# Substitutions in an antibody Fv against a cellobiose-specific IIB component

The target is the cellobiose-specific IIB component of a Clostridiaceae PTS system.

Target sequence: MINIVLFCSTGLSTTLLVKKMEQAAKKKDLMIQVASYPESAMKKYIKEADVVLVGPQVRHALLEIKEVCDAHKVPLEAISTRDYGSMDGEKILSQALRLFSLHHPVEVSEDLQ

Starting Fv, numbered sequentially along each chain: VH: EVQLVQSGAEVKKPGESLKISCKGSGYDSGLRAIGWVRQMPGKGLEWMGIIYIYIGIKRYSPSFQGQVTISADKSITTAYLQWSSLKASDTAMYYCARASLSYGGAFEYWGQGTLVTVSS VL: DIVMTQTPLSSPVTLGQPASISCRSSQSLLSIIGNNLLSWLQQRPGQPPRLLIYKASNRASGVPDRFSGSGAGTDFTLKISRVEAEDVGVYYCMQSVTLIYTFGGGTKVEIK

Here is the predicted structure of the unmutated complex.
Amino acid sequence: MINIVLFCSTGLSTTLLVKKMEQAAKKKDLMIQVASYPESAMKKYIKEADVVLVGPQVRHALLEIKEVCDAHKVPLEAISTRDYGSMDGEKILSQALRLFSLHHPVEVSEDLQ
Amino acid sequence: EVQLVQSGAEVKKPGESLKISCKGSGYDSGLRAIGWVRQMPGKGLEWMGIIYIYIGIKRYSPSFQGQVTISADKSITTAYLQWSSLKASDTAMYYCARASLSYGGAFEYWGQGTLVTVSS
Amino acid sequence: DIVMTQTPLSSPVTLGQPASISCRSSQSLLSIIGNNLLSWLQQRPGQPPRLLIYKASNRASGVPDRFSGSGAGTDFTLKISRVEAEDVGVYYCMQSVTLIYTFGGGTKVEIK
């Protein structure tokens, strides 16, 4: 499973975003899991993450989250205020997968070797 | 019902190349995520690696990294396991298996196995 | 890599009696969404593996209810309430929490 961890503010908006990302993954049968946690739990959940995304309201902790991510070699990006505000689950899922692919080089082949 | 049909048994010499196949068939025959598992004679199961077809990602066990190539051709619903230069120690049964998200990544369907014999 | 340790290595059982197989992991198998991503496989002699249990406690389709899985975190158990002759084989636990899957070493169940 590819583990995508979000550090966002708690509330209905974050819950809906996670659900929209899960729906996008199910639609394409992608082997991923998405969860959101408070930043106070970062040391526990960064260890379990393959990719970390940070919401706009948690930007004040971005440097601290980055230090923990770097220590565990976990790629990190901030979610744009625009994508978070629109609850664009497909775009944010694509951001996570692109970030993962950049740190885990992959080969996609339709041709036989 | 999904079936995974593997290519037939192979008898090879050290240094030869080999490519074995795993074809999905039946309703919902898409490959999704295909893992490869080695079973050496009289031994347990070893996870070799997995290919996530729709996101184009491969992962290898550290023990098999650089030793084999996992690939797929979506147009014919077929996954492949390939050696460029076989060793006698590659003699084993090789299984393909399909994982699914709803099963938490468990292997819900298994191929019948491909026996590979490498002898000098 | 997550190390998966199975006990016992061999479980000779009288027909109709229960069997219990333990699997321990070097790390928690609790996923970020709260599922224990442990599965149990059965391999009968001369056959490919077959999925018995997924997510620690869910029986796969067509698996008899005499098979049950339990446990959480790092400690898991497969139970066969009444062993039948067709249950002879090797049982493996597997984790799918991480990108690198790992198997337990296997437990042979046999009739004595």
């Amino acid at each position: 499973m590819i583990n995508i961890v979000l550090f966002c503010s708690t509330g209905l908006s974050t819950t809906l975003l996670v659900k929209k990302m899960e729906q996008a993954a199910k639609k394409k049968d992608l082997m991923i899991q998405v969860a959101s946690y408070p930043e106070s739990a970062m040391k526990k959940y960064i260890k379990e993450a393959d990719v970390v995304l940070v919401g706009p309201q948690v930007r004040h902790a971005l440097l601290e989250i980055k230090e923990v991510c770097d220590a565990h070699k976990v790629p990190l990006e901030a979610i744009s205020t625009r994508d978070y505000g629109s609850m664009d689950g497909e775009k944010i899922l694509s951001q996570a997968l692109r970030l993962f692919s950049l740190h885990h080089p992959v080969e996609v082949s339709e041709d036989l070797q | 019902e999904v079936q995974l049909v593997q290519s037939g048994a192979e008898v090879k010499k050290p240094g030869e190349s080999l490519k074995i196949s795993c074809k999905g068939s039946g309703y919902d025959s898409g490959l999704r995520a295909i893992g490869w598992v080695r079973q050496m004679p009289g031994k347990g199961l070893e996870w070799m690696g997995i290919i996530y077809i729709y996101i184009g990602i491969k992962r290898y066990s550290p023990s098999f990294q650089g030793q084999v190539t996992i690939s797929a051709d979506k147009s014919i619903t077929t996954a492949y396991l390939q050696w460029s230069s076989l060793k006698a120690s590659d003699t084993a049964m090789y299984y393909c298996a399909r994982a699914s998200l709803s099963y938490g990544g468990a292997f819900e369907y298994w191929g019948q196995g491909t026996l590979v014999t490498v002898s000098s | 890599d997550i190390v998966m340790t199975q006990t016992p290595l061999s479980s000779p059982v009288t027909l109709g009696q229960p069997a219990s197989i333990s699997c321990r992991s070097s790390q928690s198998l609790l996923s970020i969404i709260g599922n224990n991503l442990l599965s149990w496989l059965q391999q009968r002699p001369g056959q490919p593996p077959r999925l018995l249990i997924y997510k620690a406690s869910n029986r796969a389709s067509g698996v008899p209810d005499r098979f049950s899985g339990s446990g959480a975190g790092t400690d898991f158990t497969l139970k066969i309430s009444r062993v039948e002759a067709e249950d002879v084989g090797v049982y493996y636990c597997m984790q799918s929490v991480t990108l690198i899957y790992t198997f337990g070493g296997g437990t042979k169940v046999e009739i004595k």

Every structure and effect on binding here is a computational prediction, not a measurement.

## Heavy CDR2 and light CDR1

Trial 1. Heavy p.Arg59Asn replaces a CDR2 arginine that touches target Phe100 and hydrogen-bonds to target His104. Is it worth making?

Result: Probably, yes. A gain in binding is predicted, and this variant becomes the working design. The asparagine has no steady target partner, so its contacts do not explain the gain.

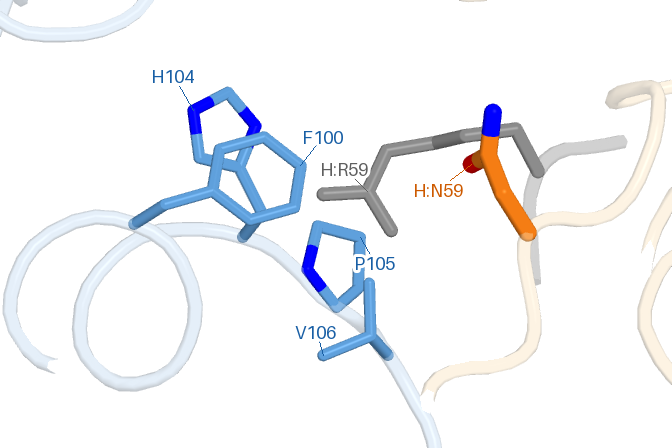
Heavy p.Arg59Asn near target Phe100 and His104, with the old side chain gray, the new one orange and target residues blue. These views use one predicted model apiece and draw its polar contacts as dashes; the text goes by what most predictions agree on, which may be fewer bonds.

Trial 2. Heavy p.Ile55Phe comes with light p.Leu37His. The isoleucine rests on target Leu30 and Leu97, while the leucine grazes target Met1 and Gln33. Does this variant retain less affinity than the working design?

Result: Yes, far less is predicted, and both are dropped. The histidine hydrogen-bonds to target Gln33, but the phenylalanine loses target Leu97, and light Ser96 loses its backbone bond to target Met1. Either ring may fit poorly.

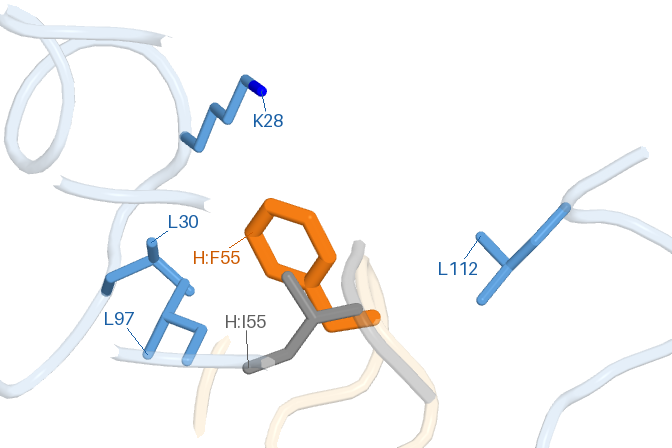
Heavy p.Ile55Phe near target Leu30 and Leu97.

## The CDR3 loops around target Met1 and Met31

Trial 3. Heavy p.Leu101Val shortens a residue that touches target Lys26, Leu30 and Met31 and makes a backbone hydrogen bond to Asp29. Should we expect binding to stay intact or change?

Result: Expect a change for the worse, so leucine stays. Valine keeps only target Met31, probably lacking the reach for the rest.

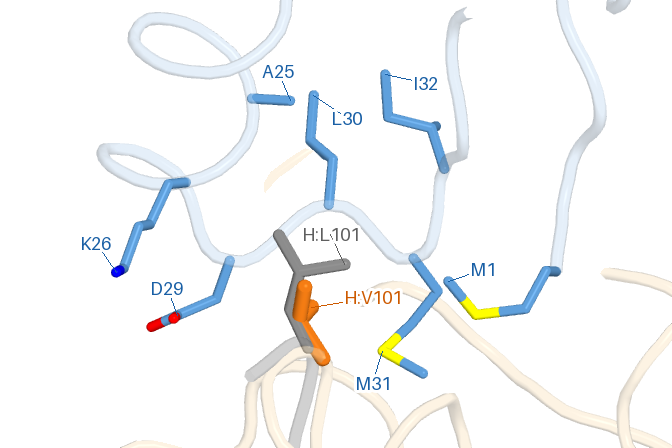
Heavy p.Leu101Val near target Lys26, Asp29, Leu30 and Met31.

Trial 4. Light p.Tyr101Phe removes the hydroxyl from a ring that brushes target Met1 and Met31. Does affinity go up or down?

Result: Neither, by prediction, and tyrosine stays. Phenylalanine still skims target Met1, suggesting that the hydroxyl contributes little.

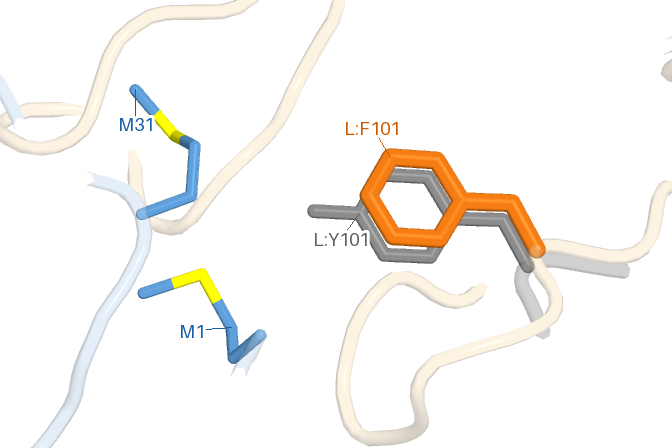
Light p.Tyr101Phe near target Met1 and Met31.

Trial 5. Heavy p.Gly105Val adds a side chain where glycine lightly touches target Met1 and Met31. Is it worthwhile?

Result: Probably not. Binding is predicted to fall sharply, and glycine stays. The complex cannot be modelled reliably, so crowding or backbone strain is only a guess at the cause.

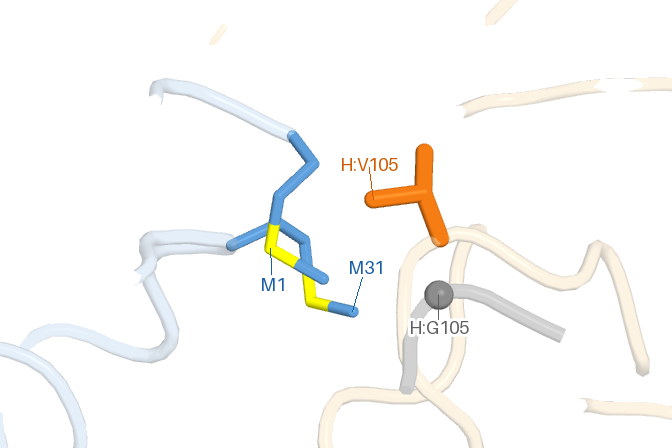
Heavy p.Gly105Val near target Met1 and Met31.

## Around target Leu30 and Met31

Trial 6. Heavy p.Tyr52Asn, in CDR2, accompanies light p.Leu99Asp, in CDR3. The tyrosine lies against target Met31, and the leucine against target Asp50, Phe100 and His104. Is affinity lost?

Result: Yes, a loss is predicted, and neither is kept. The asparagine touches target Leu30 and bonds to the backbone of Lys28. The aspartate keeps target Phe100 and makes a backbone bond with Met1, but sits near Asp50. Charge repulsion and lost hydrophobic contact could both contribute.

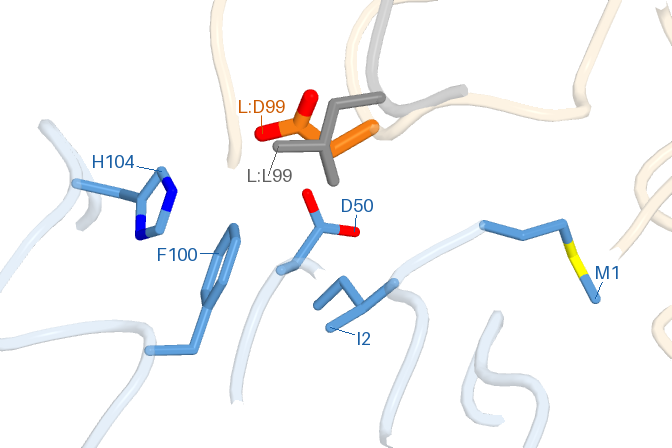
Light p.Leu99Asp near target Met1, Asp50 and Phe100.

Trial 7. Heavy p.Ile55Leu moves the branch of the side chain resting on target Leu30 and Leu97. Does binding hold or change?

Result: It is predicted to hold, and isoleucine stays. Leucine keeps both contacts and adds a backbone hydrogen bond to target Ser109. Either aliphatic shape seems to suit this patch.

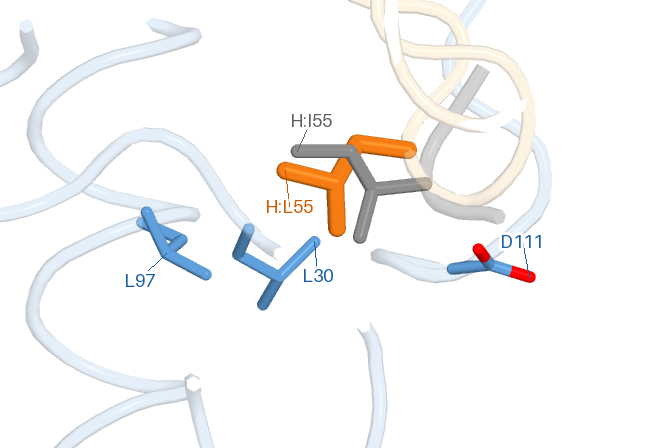
Heavy p.Ile55Leu near target Leu30 and Leu97.

Trial 8. Heavy p.Tyr52Met exchanges the ring against target Met31 for a flexible chain. Does that push affinity up or down?

Result: Up, by prediction, and it joins the working design. Methionine reaches target Ile2, Leu30 and Met31. It probably fits this hydrophobic cluster better than rigid tyrosine or short, polar asparagine.

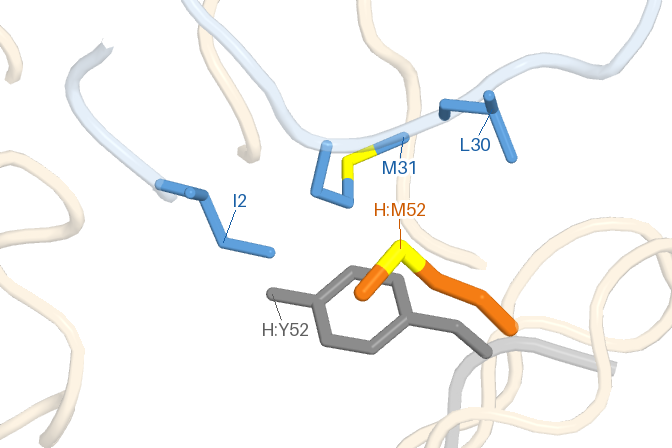
Heavy p.Tyr52Met near target Ile2, Leu30 and Met31.

Trial 9. Heavy p.Ala33Ile enlarges a CDR1 residue touching target Met31, and heavy p.Gly104Leu enlarges a CDR3 residue grazing target Met1. Is the pair worth taking?

Result: Probably not. Predicted binding falls, and both are dropped. The isoleucine adds target Asp29 and the leucine settles against target Met1, but heavy Leu101 loses target Leu30 and Met31, and heavy Lys58 loses its salt bridge to target Glu107. The added bulk may displace existing contacts.

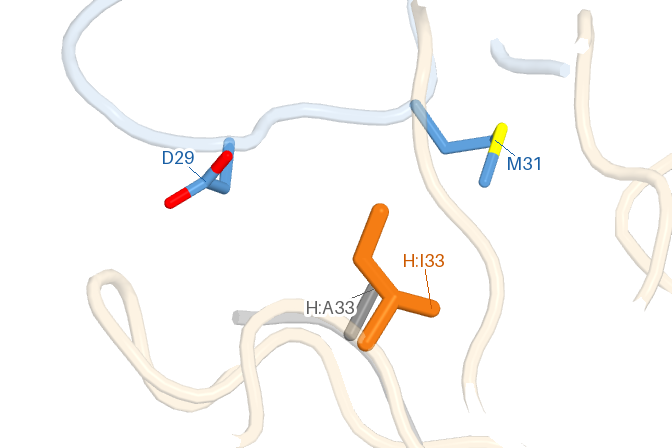
Heavy p.Ala33Ile near target Asp29 and Met31.

Trial 10. Light p.Tyr101Leu removes the CDR3 ring that skims target Met1 and Met31. Does the variant retain less affinity?

Result: No, about the same is predicted, and tyrosine stays. Leucine makes no lasting target contact, which suggests that this position is peripheral.

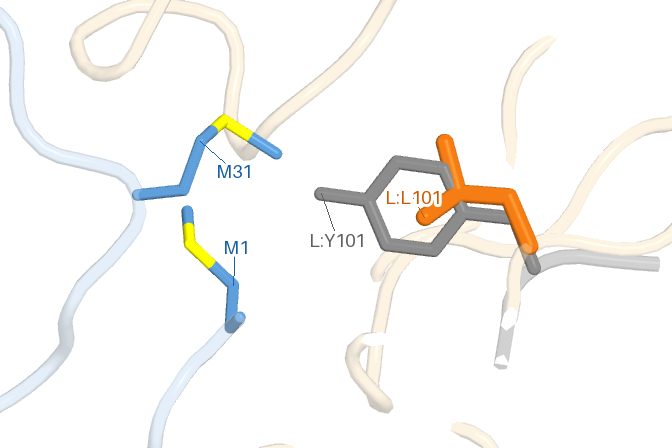
Light p.Tyr101Leu near target Met1 and Met31.

## Heavy CDR2 along the target's C-terminal stretch

Trial 11. Heavy p.Ile57His puts a polar ring where isoleucine meets target Leu97 and Val106. Should binding stay intact or change?

Result: It is predicted to weaken, so isoleucine stays. Histidine touches target Phe100 instead, and heavy Lys58 loses its backbone bond with target Glu107. A compact aliphatic side chain probably suits the original nonpolar partners better.

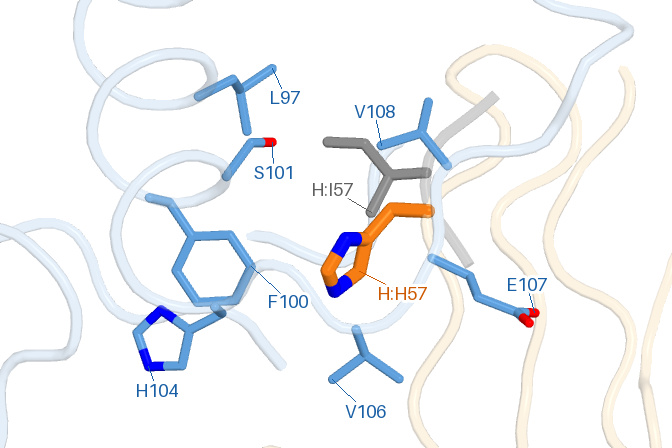
Heavy p.Ile57His near target Leu97, Phe100 and Val106.

Trial 12. Heavy p.Ile57Trp alters the same contact with target Leu97 and Val106, while light p.Ile33Leu alters a CDR1 contact with target Gln33. Which way does affinity move?

Result: Steeply down, by prediction, and neither is kept. The leucine adds target Ala35. Tryptophan touches target Phe100 and Val106 and bonds to the backbone of His104 but, like histidine, loses Leu97. A ring may be unsuitable here, though the two effects cannot be separated.

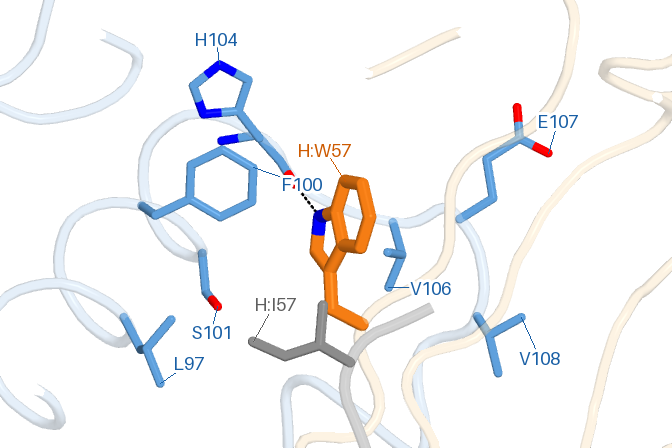
Heavy p.Ile57Trp near target Leu97, Phe100, His104 and Val106.

Trial 13. Heavy p.Gly56Leu is paired with light p.Leu37Asn. The glycine shares a backbone bond with target Ser109, and light Leu37 brushes target Met1 and Gln33. Are they worth making?

Result: Not for binding. No change is expected, and both are left out. The new leucine touches target Asp111 and the asparagine hydrogen-bonds to target Gln33, perhaps offsetting lost bonds to the target backbone at Glu107, Ser109 and Leu112.

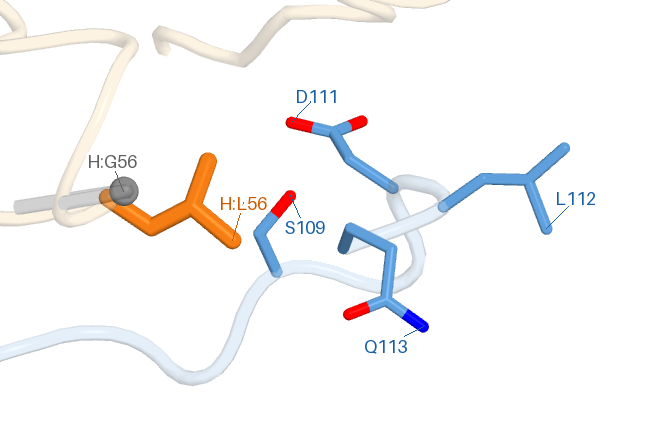
Heavy p.Gly56Leu near target Ser109 and Asp111.

## The light chain around target Gln33

Trial 14. Light p.Asn35Glu replaces a CDR1 residue with no stable target partner, and light p.Tyr101Phe alters the ring grazing target Met1 and Met31. Does this variant hold less affinity?

Result: No, it is predicted to hold more, and both join the working design. Glutamate hydrogen-bonds to target Gln33, while phenylalanine just brushes target Met1. Since the phenylalanine alone was neutral in an earlier background, glutamate is the likelier contributor, although it is not tested alone.

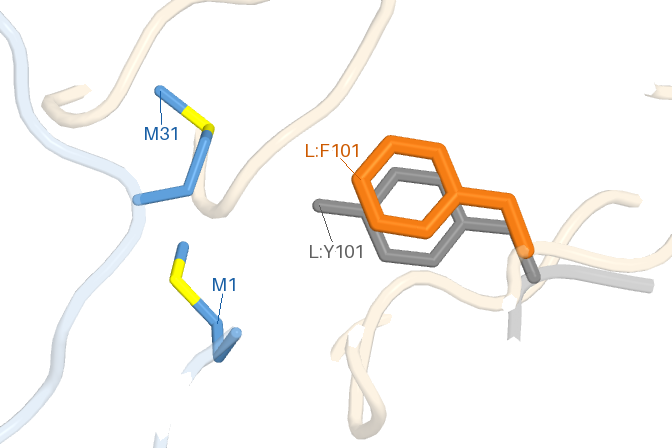
Light p.Tyr101Phe beside target Met1 and Met31.

Trial 15. Light p.Ile32Trp enlarges a CDR1 residue that touches target Asn3, Val5, Gln33, Val34, Ala35 and Glu48 and makes a backbone bond to Tyr37. Is binding left intact or changed?

Result: It is predicted to change for the worse, so isoleucine stays. Tryptophan spreads across the target's strands and hydrogen-bonds to Asn3 and Gln33, but light Glu35 loses its own bond to that glutamine. The large ring may disturb its neighbors.

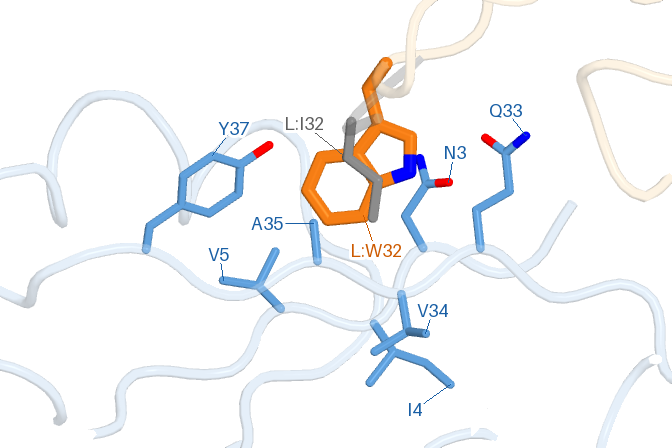
Light p.Ile32Trp near target Asn3, Val5, Gln33 and Tyr37.

## The whole interface

The best design carries heavy p.Tyr52Met and p.Arg59Asn with light p.Asn35Glu and p.Tyr101Phe. It is predicted to bind far better than the start, through a confidently modelled interface.

Final sequences: VH: EVQLVQSGAEVKKPGESLKISCKGSGYDSGLRAIGWVRQMPGKGLEWMGIIMIYIGIKNYSPSFQGQVTISADKSITTAYLQWSSLKASDTAMYYCARASLSYGGAFEYWGQGTLVTVSS VL: DIVMTQTPLSSPVTLGQPASISCRSSQSLLSIIGENLLSWLQQRPGQPPRLLIYKASNRASGVPDRFSGSGAGTDFTLKISRVEAEDVGVYYCMQSVTLIFTFGGGTKVEIK

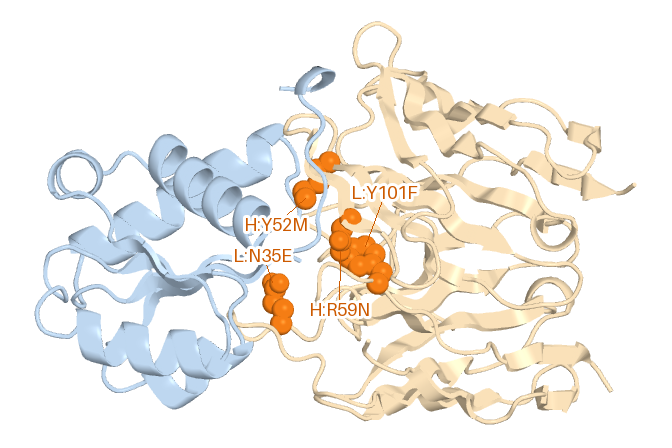
The final complex, with the target pale blue, the binder pale orange and side chains that differ from the start as orange spheres.

The predictions favor medium-sized, nonaromatic hydrophobic side chains at the main contacts. Heavy Met52 and Leu101 cover target Leu30 and Met31, isoleucine or leucine at heavy 55 meets target Leu30 and Leu97, and heavy Ile57 spans target Leu97 and Val106. Light Ile32 lies across the target's strands, and light Leu99 meets target Met1, Ile2 and Phe100.

Among polar positions, they favor asparagine over arginine at heavy 59, and probably a hydrogen-bond partner for target Gln33 at light 35. Light 101 tolerates tyrosine, phenylalanine or leucine.

They disfavor shortening heavy Leu101, valine in place of heavy Gly105, and rings at heavy 57 or light 32. Paired substitutions also caution, less certainly, against a ring at heavy 55, added bulk at heavy 33 and 104, and negative charge beside target Asp50.